# Substitutions in an antibody Fv against an XRE family transcriptional regulator

Target, an XRE family transcriptional regulator: MSKLKLNRIKVVLVENNRTSKELANHLGKTVSTVSRWCTNEAQPSIETLYEVAKYLKVDIRELLLSTGNKS

Starting Fv, with heavy chain (HC) and light chain (LC) each numbered sequentially: VH: QVQLVQSGAEVKKPGASVKVSCRASGYTFTKKTIHWVRQAPGQGLEWMGWSRAYNGKTNYTQKFQGRVTLTTDTSINTAYMELSRLRPDDTAVYYCARFPPVDPISIGLDPWGQGTLVTVSS VL: QSVLTQPPSASGSPGQSVTISCTGTSNDDGYDFDVSWYQHHPGKAPKLMIYEDDMRASGVPDRFSGSKSGNTASLTVSGLQAEDEADYYCNSFNDGPQPVFGGGTKLTVL

Co-folded model of the target and the binder:
Amino acid sequence: MSKLKLNRIKVVLVENNRTSKELANHLGKTVSTVSRWCTNEAQPSIETLYEVAKYLKVDIRELLLSTGNKS
Amino acid sequence: QVQLVQSGAEVKKPGASVKVSCRASGYTFTKKTIHWVRQAPGQGLEWMGWSRAYNGKTNYTQKFQGRVTLTTDTSINTAYMELSRLRPDDTAVYYCARFPPVDPISIGLDPWGQGTLVTVSS
Amino acid sequence: QSVLTQPPSASGSPGQSVTISCTGTSNDDGYDFDVSWYQHHPGKAPKLMIYEDDMRASGVPDRFSGSKSGNTASLTVSGLQAEDEADYYCNSFNDGPQPVFGGGTKLTVL
């Protein structure tokens, strides 16, 4: 279950010229913690996703895989 | 089914500009970005920049900052690369490529356009 | 100017295996070093073969495989066929927005 692919954080970081290290520093998290989100080995809380979306200036829905669309 | 189809070859003189088009089909154009990569004769692949169709954001590599302009027209699913003040060493094949690939969480460029040869000669 | 180092050439006979290396320079992080591999036949579009170090792109035969150890990625082509003769490029979206390509490796099938 922990290996379920749910978030697009890595892709959105690349699209917005941000690194995992910059995101980790902004959130007060370790780079290892953010790296585990980027590989989908772990997921941030919804509250943390909101802060990520604010930081990257994107709609929070861009950080998630759509569940209502064809793959 | 997913395709990027580029405009045809161009011959330009030094000092001119060129605008290459890249028309996308088979996917939701606004959900992806278009990267531009070129290959000069006898050389490898060189990244130029990218544009995001959703919001028009662009990023250019330092080498091309100030000479390249990337735009999109979402009404016709088309990305454009304009390179100004052309020099003979801008002679190259110019490619567009989609990011991310079909897997929306993966890092990679897929598909690529067929390439557009731009020749800059006196 | 590339931060990814590839050998300029590699060769093998039909049916053999060849491995092409791609060595990056760390930017003090390492966590965002994901490598993809592109096959480029002259006159055609580059084709994504491997992404995220070891994942084959759709339609890529399983005789193409990727791996990574530290800051060195490898593309291995087993069971070489004449059609595998091409240029091969690694690339990485390093820890930042400026992706880089390796210098490319010309693979010759003897």

All structures and outcomes here were computed predictions, and none was measured in a laboratory.

## Trial 1: HC F99S + LC D34E

HC F99, in CDR-H3, rested against V11, V14 and E15 on a target helix, while LC D34, in CDR-L1, formed a salt bridge with target K10. The pair was predicted to leave the Fv a weaker binder than the starting design, which remained the running best. No reliable pose emerged. Serine gave up a large hydrophobic surface and glutamate lengthened the acidic side chain, but their effects could not be separated.

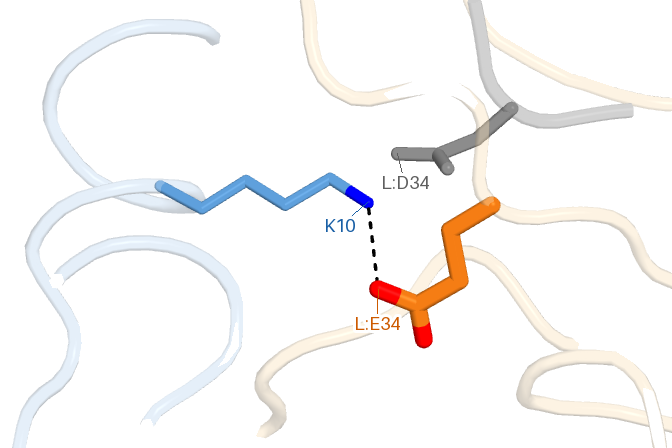
LC D34E beside target K10, with the old side chain gray, the new one orange and the target's residues blue. These views use one predicted model apiece and draw its polar contacts as dashes; the discussion ignores those that don't recur across predictions.

## Trial 2: HC F99T + HC G108H

HC F99 covered target V11, V14 and E15, whereas HC G108, also in CDR-H3, had no lasting contact. These substitutions likely disfavored complex formation and were dropped. The Fv could not be placed with confidence. Threonine may have been too small to cover the valines, or histidine may have strained the loop.

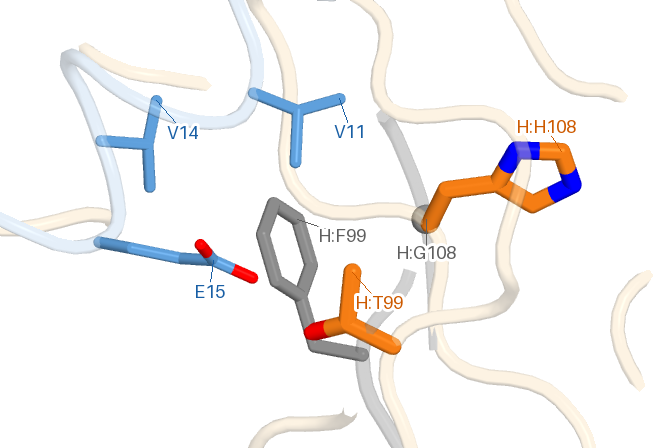
HC F99T + HC G108H laid onto the earlier pose, with target V11, V14 and E15.

## Trial 3: HC F99P + LC Y31D

Alongside HC F99 and its helical patch, this trial changed LC Y31, which lay against target V31, S32 and S35. The predicted affinity trailed that of the running best, and neither substitution was kept. The pose was again uncertain. Each change removed an aromatic ring from the interface, so either could have been responsible.

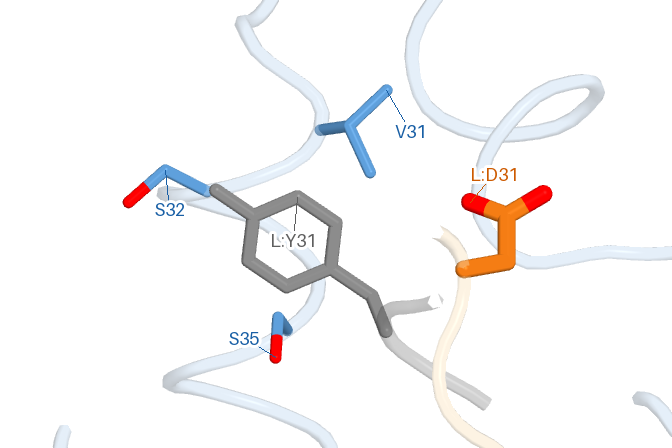
LC Y31D laid onto the earlier pose, with target V31, S32 and S35.

## Trial 4: HC F99A

This substitution alone cut the side chain facing target V11, V14 and E15 back to a methyl group. It left the Fv a weaker binder in the prediction and was discarded. No dependable pose was found. Losing the ring was thus enough to do harm, probably because it buried the two valines, and this could also account for the earlier trials.

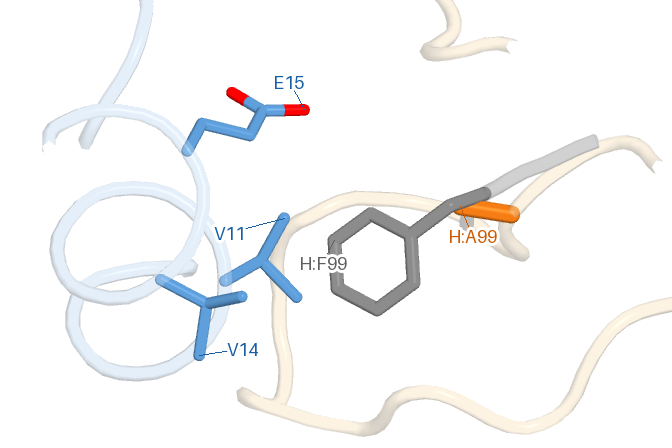
HC F99A laid onto the earlier pose, with target V11, V14 and E15.

## Trial 5: LC D32Q

LC D32, in CDR-L1, hydrogen-bonded to target S20. Glutamine likely left complex formation about unaffected and was not adopted. It only grazed target S35. Elsewhere, LC E52 gained a salt bridge to target K5, and the backbones of LC N94 and LC D95 bonded to target K10 and S20, respectively. The original hydrogen bond appeared replaceable.

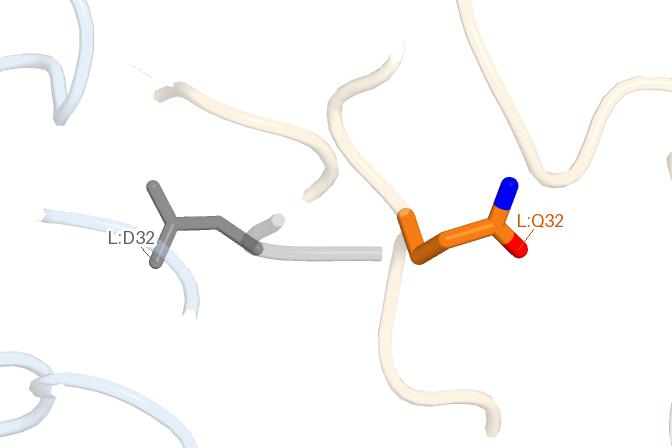
LC D32Q with the old binder laid onto the new pose, and no target residue near enough to draw.

## Trial 6: HC V102I + HC P104G

In CDR-H3, HC V102 made no consistent contact, while HC P104 touched target L65 and bonded through its backbone to target R8. The predicted affinity of the pair exceeded that of the running best, and both were carried forward.

HC I102 still had no regular partner, and HC G104 kept the R8 bond without the L65 contact. Target K5 gained a hydrogen bond from HC S106 and a salt bridge from LC E52, while HC I105 lost contact with target R8. Glycine may have let the loop settle differently, but neither substitution was tested alone.

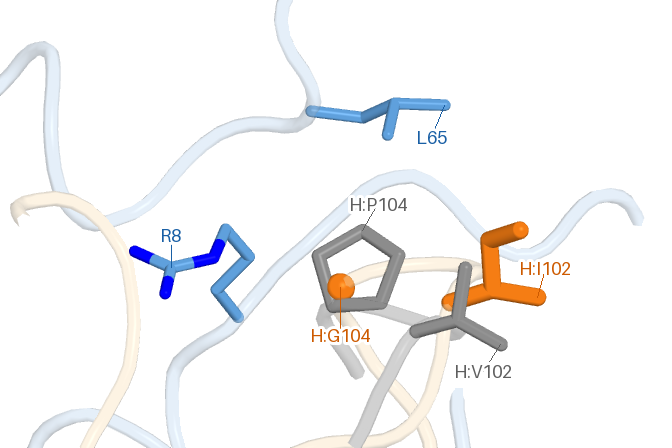
HC P104G + HC V102I, with target R8 and L65.

## Trial 7: LC P97N

LC P97, in CDR-L3, only brushed target N17. Asparagine was predicted to make the Fv a weaker binder and was rejected. It nevertheless hydrogen-bonded to target K10 and the backbones of L13 and R18, and touched V14. CDR-L1 contacts shifted too: LC D29 gained a salt bridge to target K21, while LC D32 lost its bond to target S20. The contacts did not explain the outcome, though proline's rigidity may have mattered.

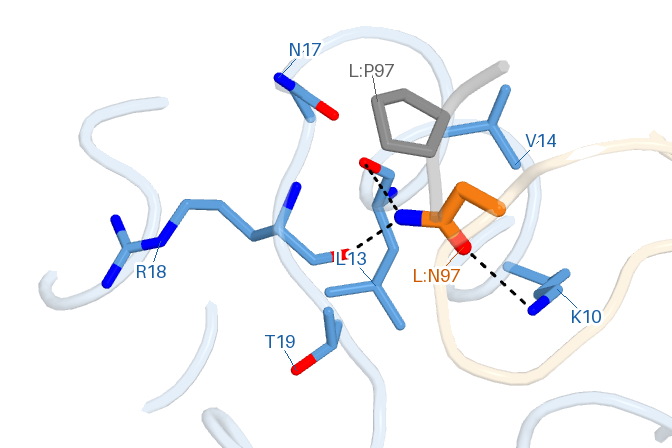
LC P97N among target K10, L13, V14, N17, R18 and T19.

## Trial 8: LC D28K

LC D28, in CDR-L1, had no persistent contact with the target. Reversing its charge likely left complex formation much as it was, and aspartate was retained. Lysine found no partner either. Some contacts shifted elsewhere, including loss of the salt bridge between HC R52 and target E62, but this position seemed too peripheral for its charge to matter.

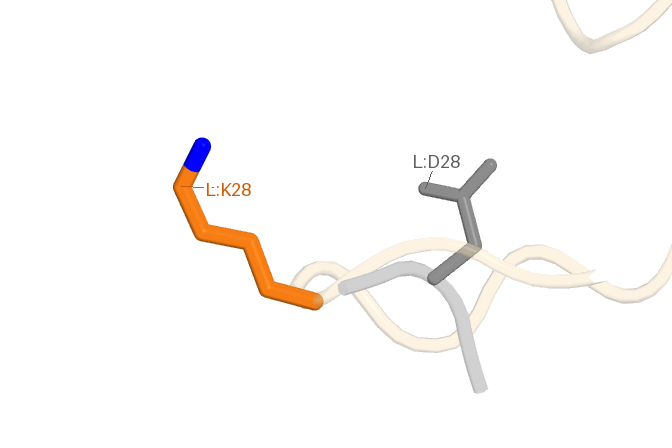
LC D28K with the old binder laid onto the new pose, and no target residue within drawing range.

## Trial 9: HC F99W + HC D103F

HC F99 sat on target V11, V14 and E15, and HC D103 lightly touched target K5 and L65. The computed affinity fell far below that of the running best, so both were dropped. No credible pose was obtained. Tryptophan may have been too bulky for the patch, but the new ring at HC 103 could equally have disrupted CDR-H3.

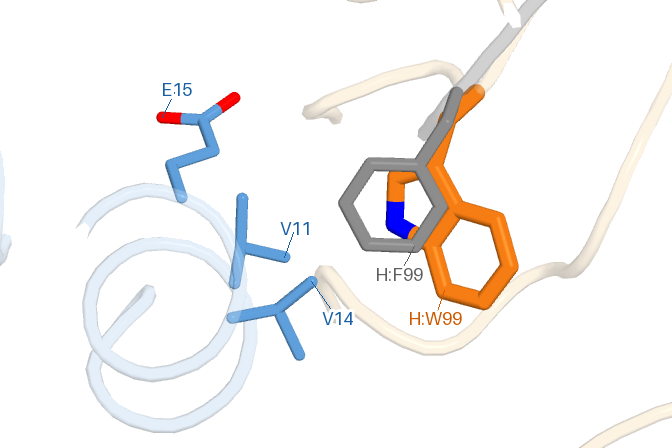
HC F99W laid onto the earlier pose, with target V11, V14 and E15.

## Trial 10: HC K57N

In the running best, HC K57 of CDR-H2 made only glancing contact with target E15 and N16. Asparagine left the Fv a stronger predicted binder and joined the running best.

HC N57 lightly touched target E15, N16 and N17. Target N17 also gained contact with HC W50 and a bond to the HC T58 backbone, and HC I105 returned to target R8. The HC R52 bridge to target E62, the HC S106 bond to target K5 and the HC I107 contact with target V11 were lost. The shorter, neutral side chain plausibly let CDR-H2 settle against N17.

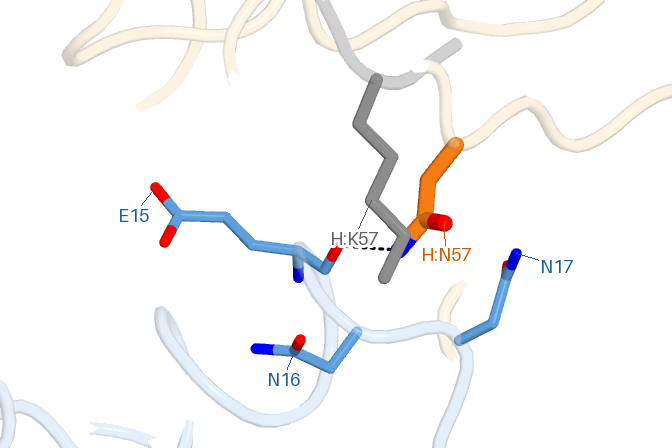
HC K57N beside target E15, N16 and N17.

## Trial 11: LC P97N

With HC N57 in place, LC P97 lay against target V14 and N17. Asparagine likely disfavored complex formation here as well and was not kept. It touched target V14 and bonded to K10 and the R18 backbone, but the backbone bonds from HC T58 to target N17 and from LC G96 to target K10 disappeared. Both backgrounds suggested that proline's hold on loop shape outweighed added polar contacts.

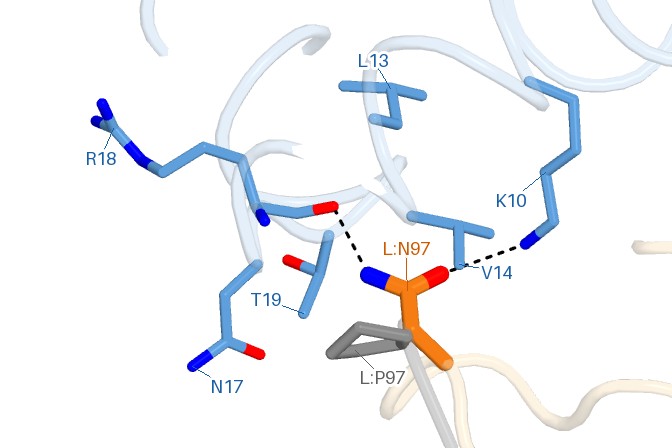
LC P97N in the HC N57 background, with target K10, L13, V14, N17, R18 and T19.

## Trial 12: LC D95H

LC D95, in CDR-L3, formed a backbone-to-backbone hydrogen bond with target S20. The affinity modelled for histidine trailed that of the running best, and aspartate stayed. Histidine merely skimmed target K10, T19 and S20. The backbone bond to target K10 passed from LC N94 to LC F93, and HC T58 lost its bond to target N17. The bulkier ring may have displaced the loop, and losing an acid near target lysines may have added to the cost.

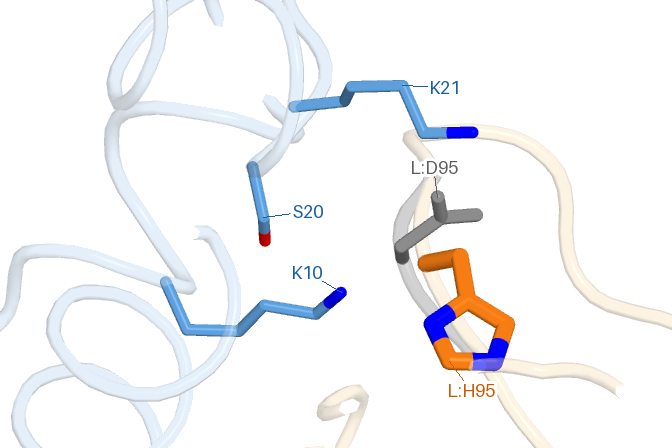
LC D95H near target K10, S20 and K21.

## Trial 13: HC I107L

HC I107, in CDR-H3, leaned against target K10. Leucine was predicted to leave the Fv about an equally good binder, so isoleucine was retained. The K10 contact persisted, although LC Y31 lost touch with target S20. Either isomer apparently suited the nonpolar stem of the lysine.

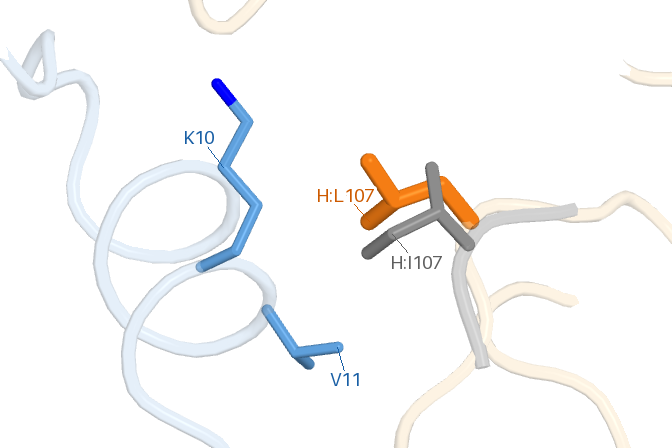
HC I107L beside target K10 and V11.

## Trial 14: LC D34V + LC F93Q

LC D34 by then rested against target T39, and LC F93, in CDR-L3, against target V14. The pair likely disfavored complex formation by a wide margin and was discarded. LC V34 made no stable contact, while LC Q93 touched target K10 and V14. Putting a polar amide on a hydrophobic patch and removing an acid that once paired with K10 were both plausible causes.

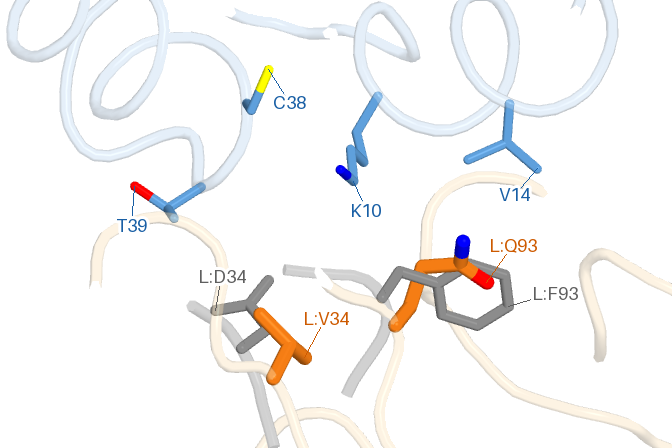
LC F93Q + LC D34V, with target K10, V14, C38 and T39.

## Trial 15: HC R52F

HC R52, in CDR-H2, lay along target E15, formed a salt bridge with it and hydrogen-bonded to its backbone. The predicted affinity with phenylalanine exceeded that of the running best, and the substitution was carried forward. HC F52 kept only the close packing against E15. An exposed salt bridge often contributes little, so a rigid ring covering the glutamate's methylene groups may have been worth more.

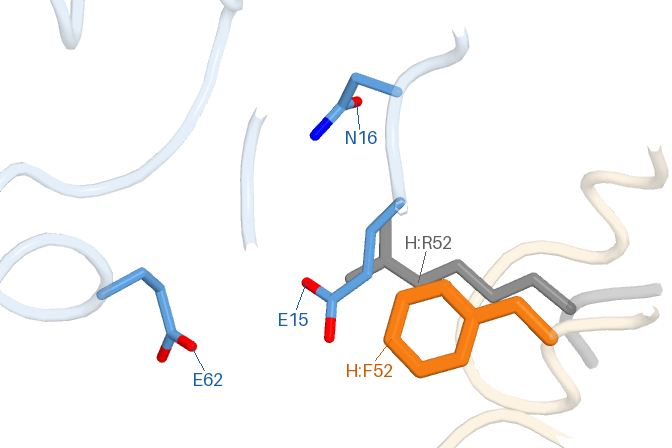
HC R52F with target E15, N16 and E62.

## Trial 16: HC P100E

HC P100, in CDR-H3, nestled against target V11. Glutamate left the Fv a far weaker binder in the prediction and was rejected. It held no contact with the target, and HC I105 lost its contact with target R8. A charged side chain probably suited the valine poorly, and removing proline may also have loosened the loop.

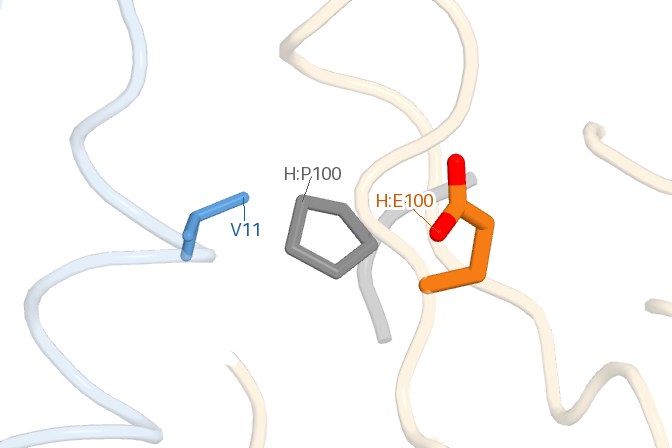
HC P100E beside target V11.

## The final design

The overall best carried HC R52F + HC K57N + HC V102I + HC P104G. It was predicted to bind far better than the starting design, with moderate confidence in the modelled interface.

Final Fv: VH: QVQLVQSGAEVKKPGASVKVSCRASGYTFTKKTIHWVRQAPGQGLEWMGWSFAYNGNTNYTQKFQGRVTLTTDTSINTAYMELSRLRPDDTAVYYCARFPPIDGISIGLDPWGQGTLVTVSS VL: QSVLTQPPSASGSPGQSVTISCTGTSNDDGYDFDVSWYQHHPGKAPKLMIYEDDMRASGVPDRFSGSKSGNTASLTVSGLQAEDEADYYCNSFNDGPQPVFGGGTKLTVL

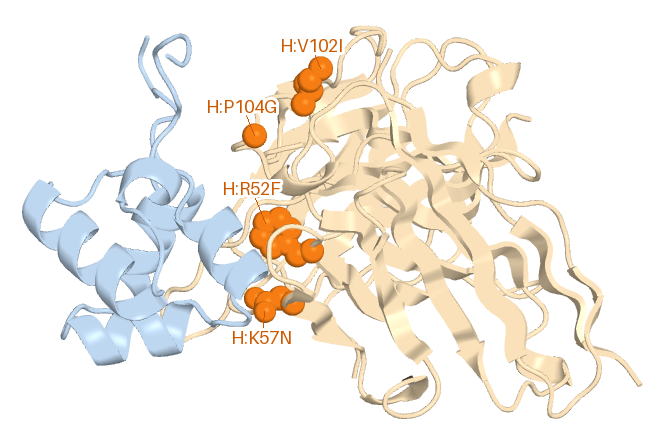
The final complex, with the target pale blue, the binder pale orange and the side chains that differ from the start as orange spheres.

## What the target wanted

The predictions favored nonpolar cover over target V11 and V14, supplied by HC F99 and HC P100 together with HC W50, LC F93 and LC P97. Beside that patch, they favored an aromatic ring at HC 52 against target E15 and a short, neutral amide at HC 57, with HC T58 and HC N59 bonding to target N17.

Target K10 accepted isoleucine or leucine at HC 107 and backbone bonds from CDR-L3, where LC D95 also held target S20. HC G104, introduced together with HC I102, bonded to target R8, while HC I105 covered target K5, L6, R8 and L65. The acids LC E52 and LC D29 paired with target K5 and K21, though neither was varied. LC 28 and LC 32 tolerated the substitutions tried.

The predictions argued against removing the ring at HC 99, placing glutamate at HC 100, and introducing asparagine at LC 97 or histidine at LC 95. HC F99W + HC D103F and LC D34V + LC F93Q were strongly disfavored as pairs. Packing and loop shape appeared to be better guides on this surface than additional side-chain hydrogen bonds or salt bridges.